# Single-site and paired swaps in a nanobody facing a DUF971 domain

## The target and its site

The target was a DUF971 domain-containing protein from Chloroflexota, possibly one domain of a longer chain; DUF marks a domain of unknown function. The binder was a nanobody of 119 residues. Every structure and every outcome described here was computed by a model; none was measured in a laboratory.

Target sequence: MTTDQKQTPLDIAIDLKQSEVRIKWQDGHTSVYALDFLRKNCPCALCEEERKKAEATPMYVMSPDLANALGELDPSRPAEKVGQYALQFFWTDGHRSGIYTYAYLRQLG

Starting nanobody sequence: QVQLVESGGGLVQAGGSLRLSCTASGRSFNILEAAWFRQAPGKEREFLATVEWIVGTTYYMDSVKGRFTISRDKGKNTVYLQMDSLKPEDTAVYYCTAKDLYPPLPRYWGQGTQVTVSS

The two are predicted to dock like this:
């Protein structure tokens, strides 16, 4: 999974004070993600379905879980690595089902 | 071709239990996460639960927490939904979905299995 230098992280920093995640990649690129941006782009099945509905029907009312998402991480356990290929974030709204592969993260920014 | 096949649906009386299974076929398909949704007549498709494939971390909607349990068997490429204390309101077509680990990270859906809970 992580053999592509563009998708291989050298350093991952979670900055709760600045509300961002920074990743330096093996190819020299650095990605900076606002936490609310990451939350809005959660790749889990629920969030994907909700975004699909919202795109197809502009008047669609998102579920309360997504409508009220604040983009804040649990300070005691903000994230964990999943194998050698992804991050899992632990949001204060209880959401934790998103598995952000490094390929997906690089695609985001 | 990657296929997800649900089984285990049927008719059950209120208060009863059912166990749904969903098996992924295709040796090049490596599951990143799997989830269950349902769709009752006239309603939008509703997310129920998800499981991350490697570690097994789960997440549930409040409406089913405590009654439904998602689990997986990595050796069989199968995800399960154990449904206990079933109510007539749980009547729906139940769908499994799984996301491939490999780019472009496609998501596949099963054809669905009917669950009918009689009062």
């Amino acid at each position: 999974m992580t053999t592509d230098q563009k998708q291989t992280p050298l350093d991952i920093a979670i900055d709760l004070k600045q509300s961002e995640v920074r990743i330096k990649w093996q190819d020299g690129h650095t990605s900076v993600y606002a936490l609310d941006f990451l939350r809005k782009n959660c790749p889990c099945a629920l969030c994907e379905e909700e975004r699909k509905k919202a795109e197809a029907t502009p008047m669609y009312v998102m579920s309360p879980d997504l409508a009220n998402a604040l983009g804040e991480l649990d300070p005691s356990r903000p994230a964990e690595k999943v194998g050698q290929y992804a991050l899992q974030f632990f949001w204060t709204d209880g959401h934790r089902s998103g598995i952000y592969t490094y390929a997906y993260l690089r695609q985001l920014g | 071709q990657v296929q997800l096949v649900e089984s285990g649906g049927g008719l059950v009386q209120a208060g009863g239990s059912l166990r749904l299974s969903c098996t992924a076929s295709g040796r090049s398909f490596n599951i990143l996460e799997a989830a269950w949704f349902r769709q009752a007549p006239g309603k939008e498709r509703e997310f129920l639960a998800t499981v991350e494939w490697i570690v097994g971390t789960t997440y549930y909607m409040d409406s089913v927490k405590g009654r439904f349990t998602i689990s997986r068997d990595k050796g069989k490429n199968t995800v399960y939904l154990q449904m206990d204390s079933l109510k007539p309101e749980d009547t729906a077509v139940y769908y499994c979905t799984a996301k491939d680990l490999y780019p472009p990270l496609p998501r596949y859906w099963g054809q669905g299995t009917q669950v009918t809970v009689s009062s």

Both chains are numbered sequentially from their first residue, so the nanobody numbers follow no antibody scheme.

The site on the target combined a helix bearing A45, L46 and the acidic pair E48 and E49, a strand residue, Y85, and loops that included P43, S97, I99 and T101. A second helical stretch supplied A103 and Y104. It therefore offered both greasy patches and negative charge.

In the starting model, the nanobody's framework residues F37 and F47 covered A45 and L46, while R45 formed a salt bridge with E49. From CDR1, L32 lay against I99 and T101. CDR2 placed I54 on Y85 and Y59 on S97. In CDR3, K99 and R107 both paired with E48, L101 met Y85, P103 met A103, and L105 met Y104. This design was the first baseline.

## T97K

The candidate carrying T97K, in CDR3, was computed to be neutral, and the baseline stayed unchanged. T97 had only grazed the target's A45; K97 formed a salt bridge with E48. Meanwhile R107 lost its contact with A45, which may have offset part of the gain.

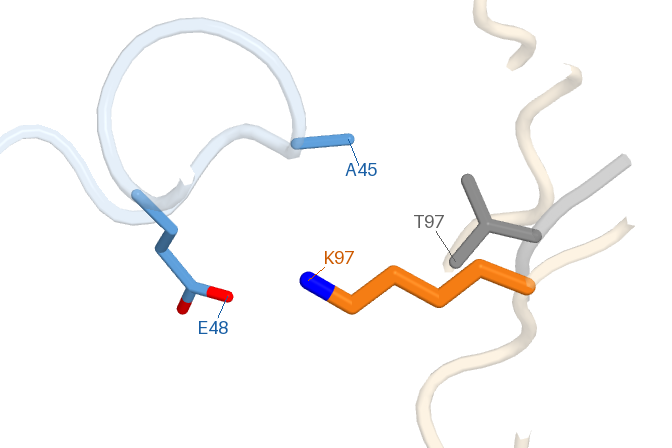
Close-up of T97K with target residues A45 and E48; the old side chain is gray, the new one orange and the target blue. In every panel, a dashed line is a polar contact in that particular model; some don't hold up in repeat predictions, and the text doesn't count them.

## I54V

Swapping I54 for valine in CDR2 was expected to leave binding about as strong, so the baseline was kept. Both side chains rested against the target's Y85. Valine is slightly smaller but equally greasy, which probably explains the small effect.

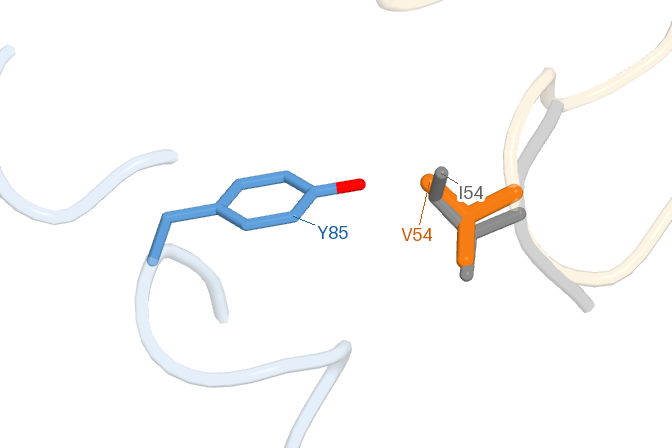
Close-up of I54V beside target residue Y85.

## Y59I

With Y59I, also in CDR2, the candidate was less likely to bind, by the model, and was set aside. Y59 had touched the target's S97, and I59 touched both R96 and S97. The contact count does not account for the loss; the missing polar hydroxyl may.

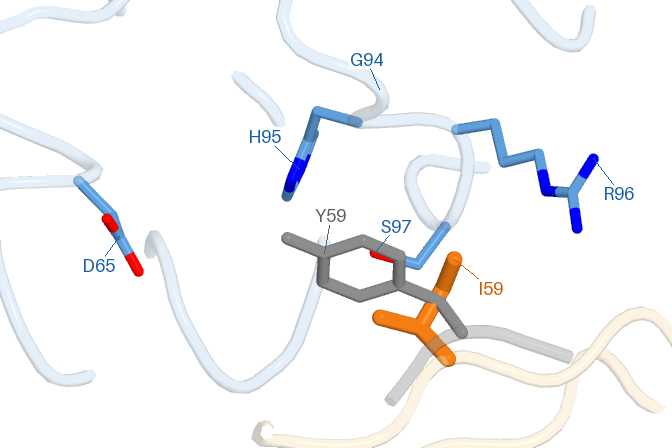
Close-up of Y59I with target residues D65, G94, H95, R96 and S97.

## I54E + L101P

This candidate paired I54E in CDR2 with L101P in CDR3. It was computed to be neither better nor worse, and the baseline stood. Both original side chains had lain on the target's Y85; E54 only brushed it and P101 lost it. Why losing two greasy contacts cost nothing is not evident from the model.

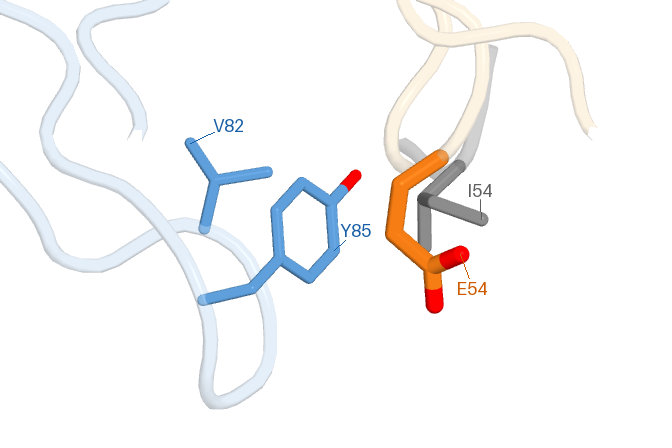
Close-up of I54E with target residues V82 and Y85.

## L32Y + T50S

L32Y in CDR1 and T50S in CDR2 together were expected to give a binder of similar strength, and neither was carried forward. Y32 kept the contacts of L32 with the target's I99 and T101, and residue 50 stayed at the edge of S97. An aromatic ring can cover a greasy surface much as leucine does, a likely reason for the even result, although K99 lost its hydrogen bond to the backbone of P43.

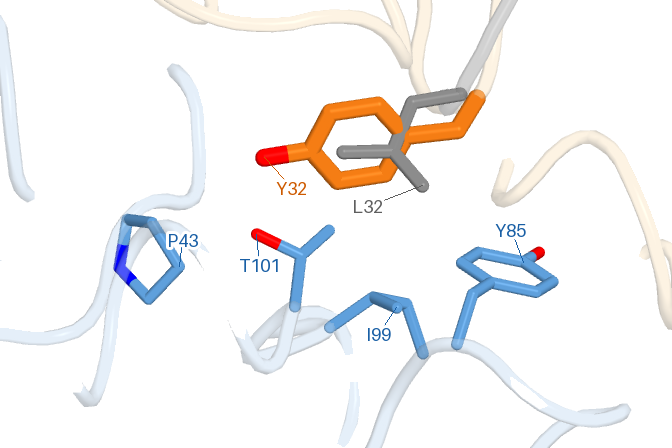
Close-up of L32Y with target residues P43, Y85, I99 and T101.

## A35V + T50Q

The pair A35V, in CDR1, and T50Q, in CDR2, was computed to be neutral, leaving the baseline in place. V35 grazed the target's A45 just as A35 had. Q50 was more active, gaining a hydrogen bond to the backbone of S97. Elsewhere, F37 lost E49 and the backbone of R45 lost its hydrogen bond to K53, so gains and losses may have balanced.

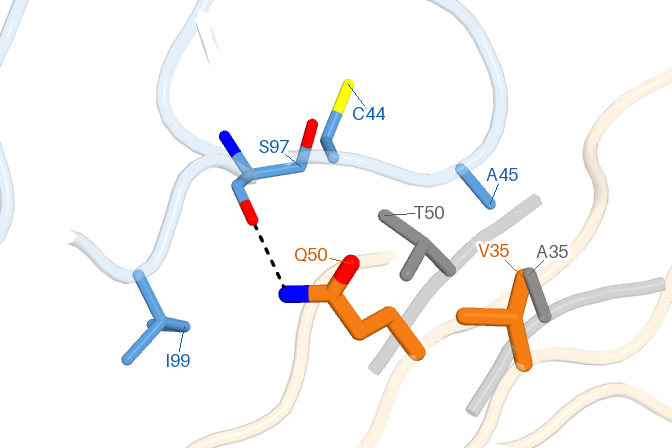
Close-up of T50Q and A35V with target residues C44, A45, S97 and I99.

## P103A

By the model, P103A in CDR3 was about as likely to bind as the baseline, which was retained. P103 had rested on the target's A103, a contact the smaller alanine did not keep. In the same model, R107 gained a hydrogen bond to the backbone of P43, possibly compensating.

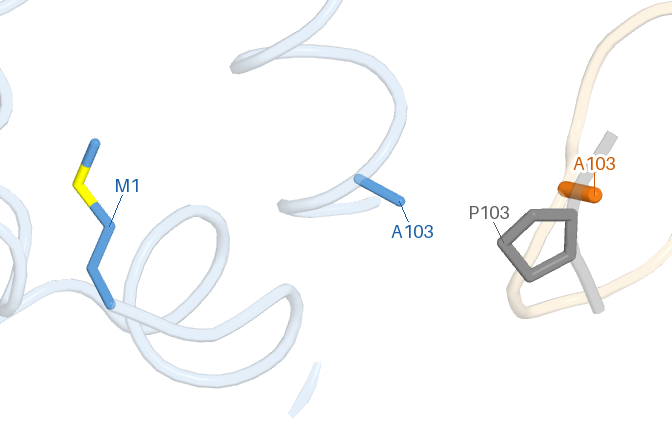
Close-up of P103A with target residues M1 and A103.

## Y59D

A second swap at position 59, Y59D, was expected to bind about equally well, and the baseline did not change. D59 kept the contact with the target's S97. Aspartate is much smaller than tyrosine but still polar, which may be why it was tolerated where isoleucine was not.

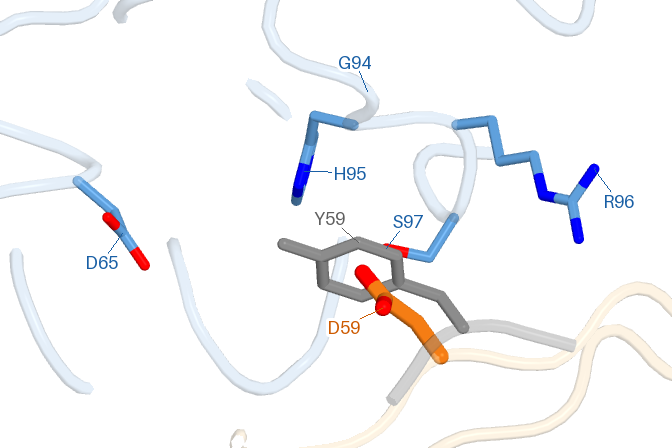
Close-up of Y59D with target residues D65, G94, H95, R96 and S97.

## Y102R

Y102R, in CDR3, was computed to make no real difference, so Y102 remained. Neither side chain made a lasting contact with the target. A position turned away from the interface would be expected to matter little.

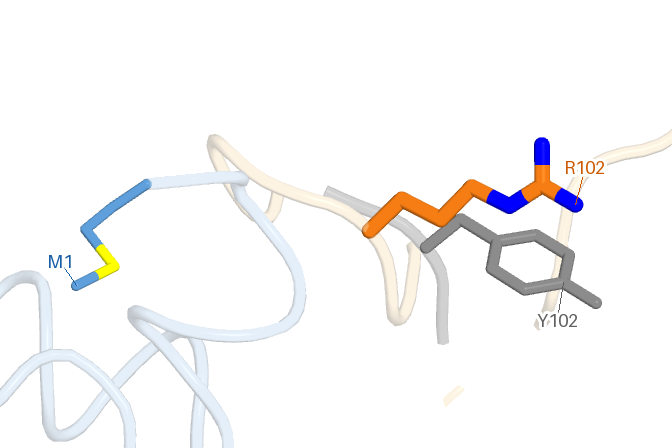
Close-up of Y102R with target residue M1.

## Y59H

Y59H gave another candidate predicted to match the baseline, which again stood. H59, like Y59, lay against the target's S97. Histidine is both aromatic and polar, so it plausibly preserved enough of tyrosine's character.

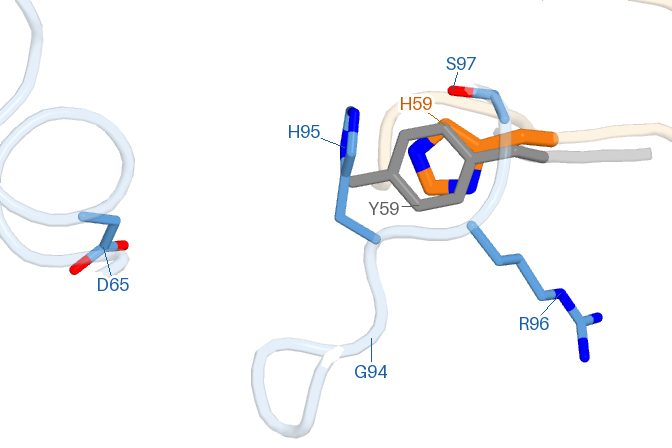
Close-up of Y59H with target residues D65, G94, H95, R96 and S97.

## L105H

L105H, in CDR3, was computed to be favorable, and it became part of the new baseline. L105 had lain against the target's Y104. H105 moved to T101, touching it and forming a hydrogen bond. The likely reason is that a polar side chain suits a threonine better than leucine does.

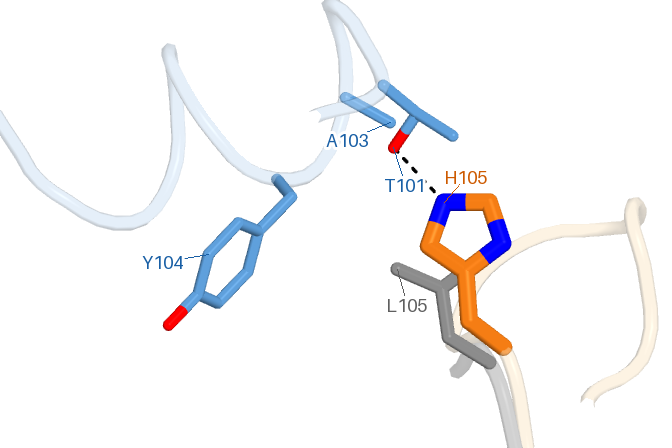
Close-up of L105H with target residues T101, A103 and Y104.

## H105Y

Tested on that new baseline, H105Y was expected to be a weaker binder, so H105 stayed. Y105 still touched the target's T101 and added A103, but the hydrogen bond to T101 was gone, and P103 lost its own contact with A103. The lost hydrogen bond is the simplest explanation.

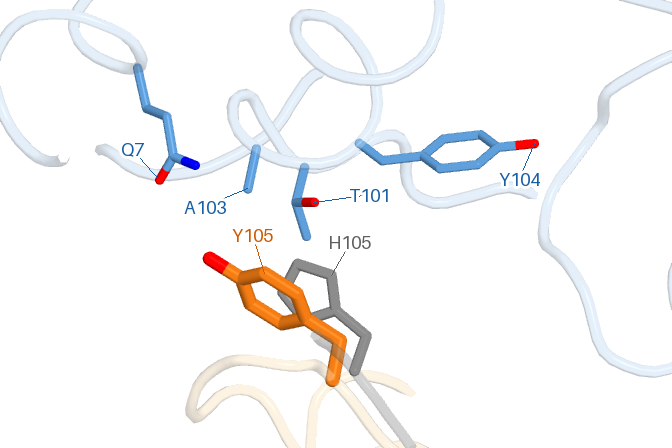
Close-up of H105Y with target residues Q7, T101, A103 and Y104.

## R107L

R107L, in CDR3, was computed to be strongly unfavorable, and R107 was kept. The arginine had touched the target's A45 and held a salt bridge with E48; L107 only skimmed E48. A greasy side chain cannot pair with a negative charge, which probably accounts for much of the drop.

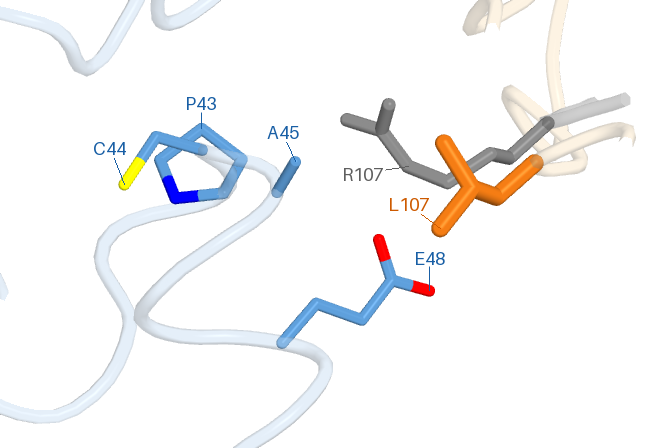
Close-up of R107L with target residues P43, C44, A45 and E48.

## L32D + P103T

The candidate joining L32D in CDR1 to P103T in CDR3 was far less likely to bind, by the model, and both swaps were dropped. D32 kept the target's I99 but lost T101, T103 lost A103, and H105 lost its hydrogen bond to T101. Aspartate's charge sits poorly against greasy I99, though the pair does not show which swap did the harm.

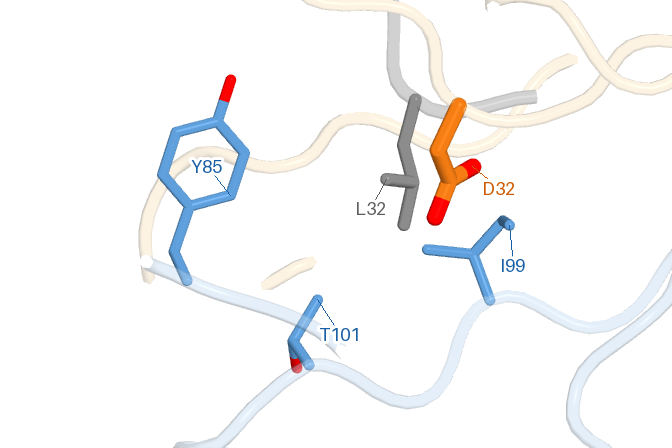
Close-up of L32D with target residues Y85, I99 and T101.

## Y59F + P103R

Y59F and P103R together were expected to make a much weaker binder, and the baseline held. In this baseline Y59 touched the target's L46 and hydrogen-bonded to D65; F59, lacking the hydroxyl, kept only L46. R103 lost A103, and H105 lost T101 altogether. Either swap, or both, could be responsible.

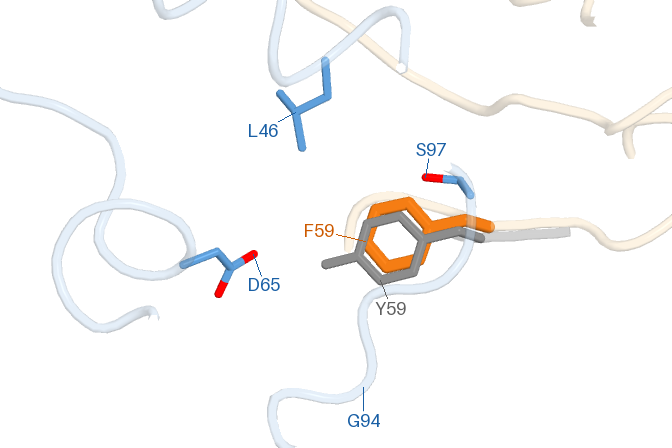
Close-up of Y59F with target residues L46, D65, G94 and S97.

## I54L + G56D

I54L and G56D, both in CDR2, were together computed to be favorable, and both were carried into the baseline. I54 had been resting on the target's V82; L54 reached V82 and Y85. D56, like G56, made no lasting contact. E52 also gained a hydrogen bond to the backbone of G98. The wider greasy contact may have helped, but the two swaps were never separated.

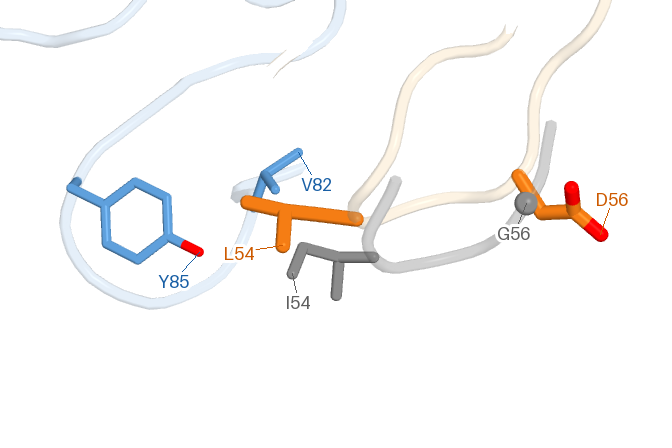
Close-up of I54L and G56D with target residues V82 and Y85.

## T97K on the updated baseline

T97K was tried again, now alongside H105, L54 and D56. This time it was more likely to bind, by the model, and K97 joined the baseline. It formed the same salt bridge with the target's E48, as expected of opposite charges. Some neighboring contacts were lost, including that of L54 with Y85, and the contacts do not reveal why the swap helped here but not earlier.

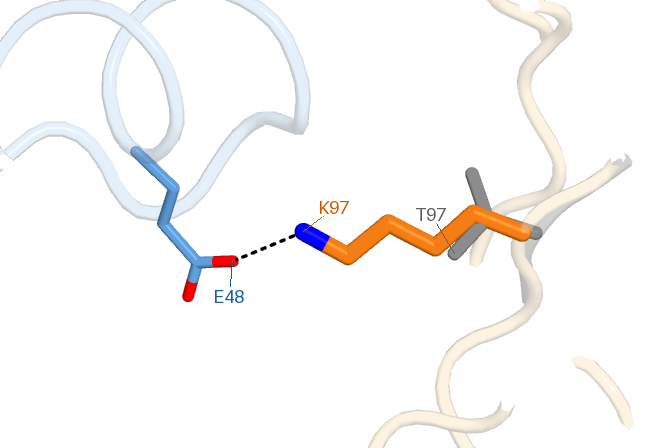
Close-up of T97K with target residue E48.

## E33D + K99Y

E33D in CDR1 and K99Y in CDR3 made a candidate computed to be strongly unfavorable, so E33 and K99 stayed. Both had hydrogen-bonded to the target's backbone, E33 at A45 and K99 at P43. The new complex was not modelled reliably enough to read its contacts. Loss of the lysine's charge is one possible cause, but the swaps were not tested apart.

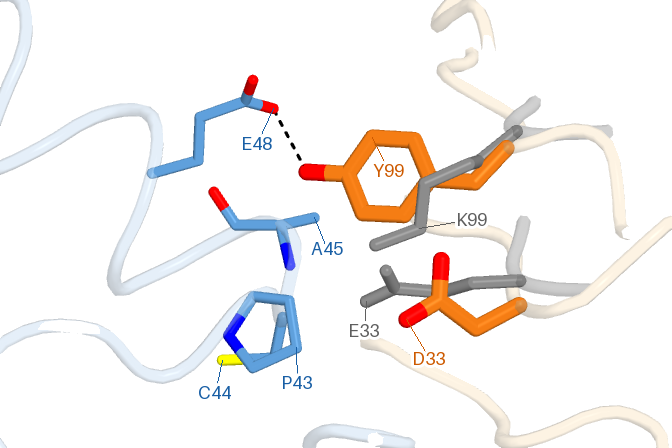
Close-up of K99Y and E33D with target residues P43, C44, A45 and E48.

## V55Y

V55Y, in CDR2, was expected to be a far weaker binder, and V55 was retained. The valine had rested against the target's V82. With tyrosine, the model again gave no dependable placement. A much larger, more polar side chain may simply not suit this small greasy contact.

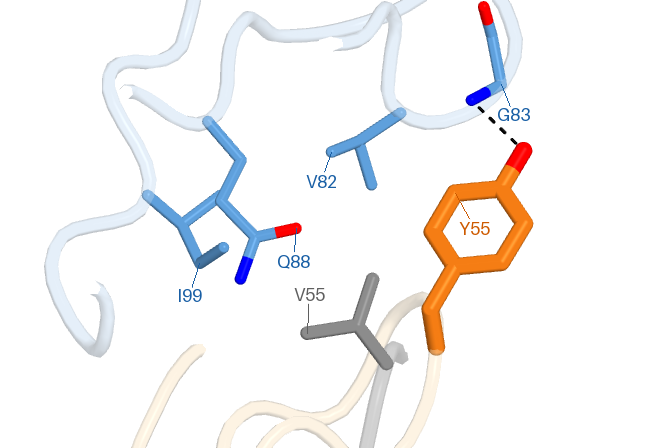
Close-up of V55Y with target residues V82, G83, Q88 and I99.

## The final design

The best design overall carried I54L, G56D, T97K and L105H, and was predicted to be a far stronger binder than the starting nanobody. Its interface was modelled with confidence.

Final nanobody sequence: QVQLVESGGGLVQAGGSLRLSCTASGRSFNILEAAWFRQAPGKEREFLATVEWLVDTTYYMDSVKGRFTISRDKGKNTVYLQMDSLKPEDTAVYYCKAKDLYPPHPRYWGQGTQVTVSS

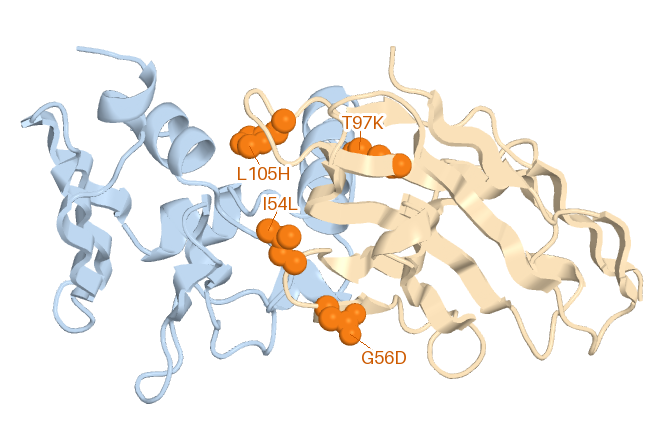
The whole final complex, with the target pale blue, the binder pale orange and the side chains that differ from the start shown as orange spheres.

## What this target wants from a binder

The predictions favor positive charge facing the target's E48. R107 was the clearest case, since leucine there was heavily penalized. K97 added a second partner, although its benefit appeared only in the later baseline.

At position 105 they favor histidine, which hydrogen-bonded to T101, over leucine or tyrosine. At position 59 they favor a side chain with a polar group: tyrosine, histidine and aspartate were comparable in the starting design, isoleucine was worse, and phenylalanine failed in company with P103R.

Greasy side chains suit the area around V82, Y85 and I99. V55 should stay small, and leucine at 54 is reasonable, though its gain came with G56D and this position also tolerated valine and, paired with L101P, glutamate. At position 32, leucine or tyrosine appears safer than aspartate, whose poor result was shared with P103T.

E33 and K99 are best kept together until their swaps are tested singly. P103 tolerated alanine in the starting design, but its threonine and arginine versions appeared only in failed pairs. Above all, the predictions advise against removing the charge at 107 or crowding position 55.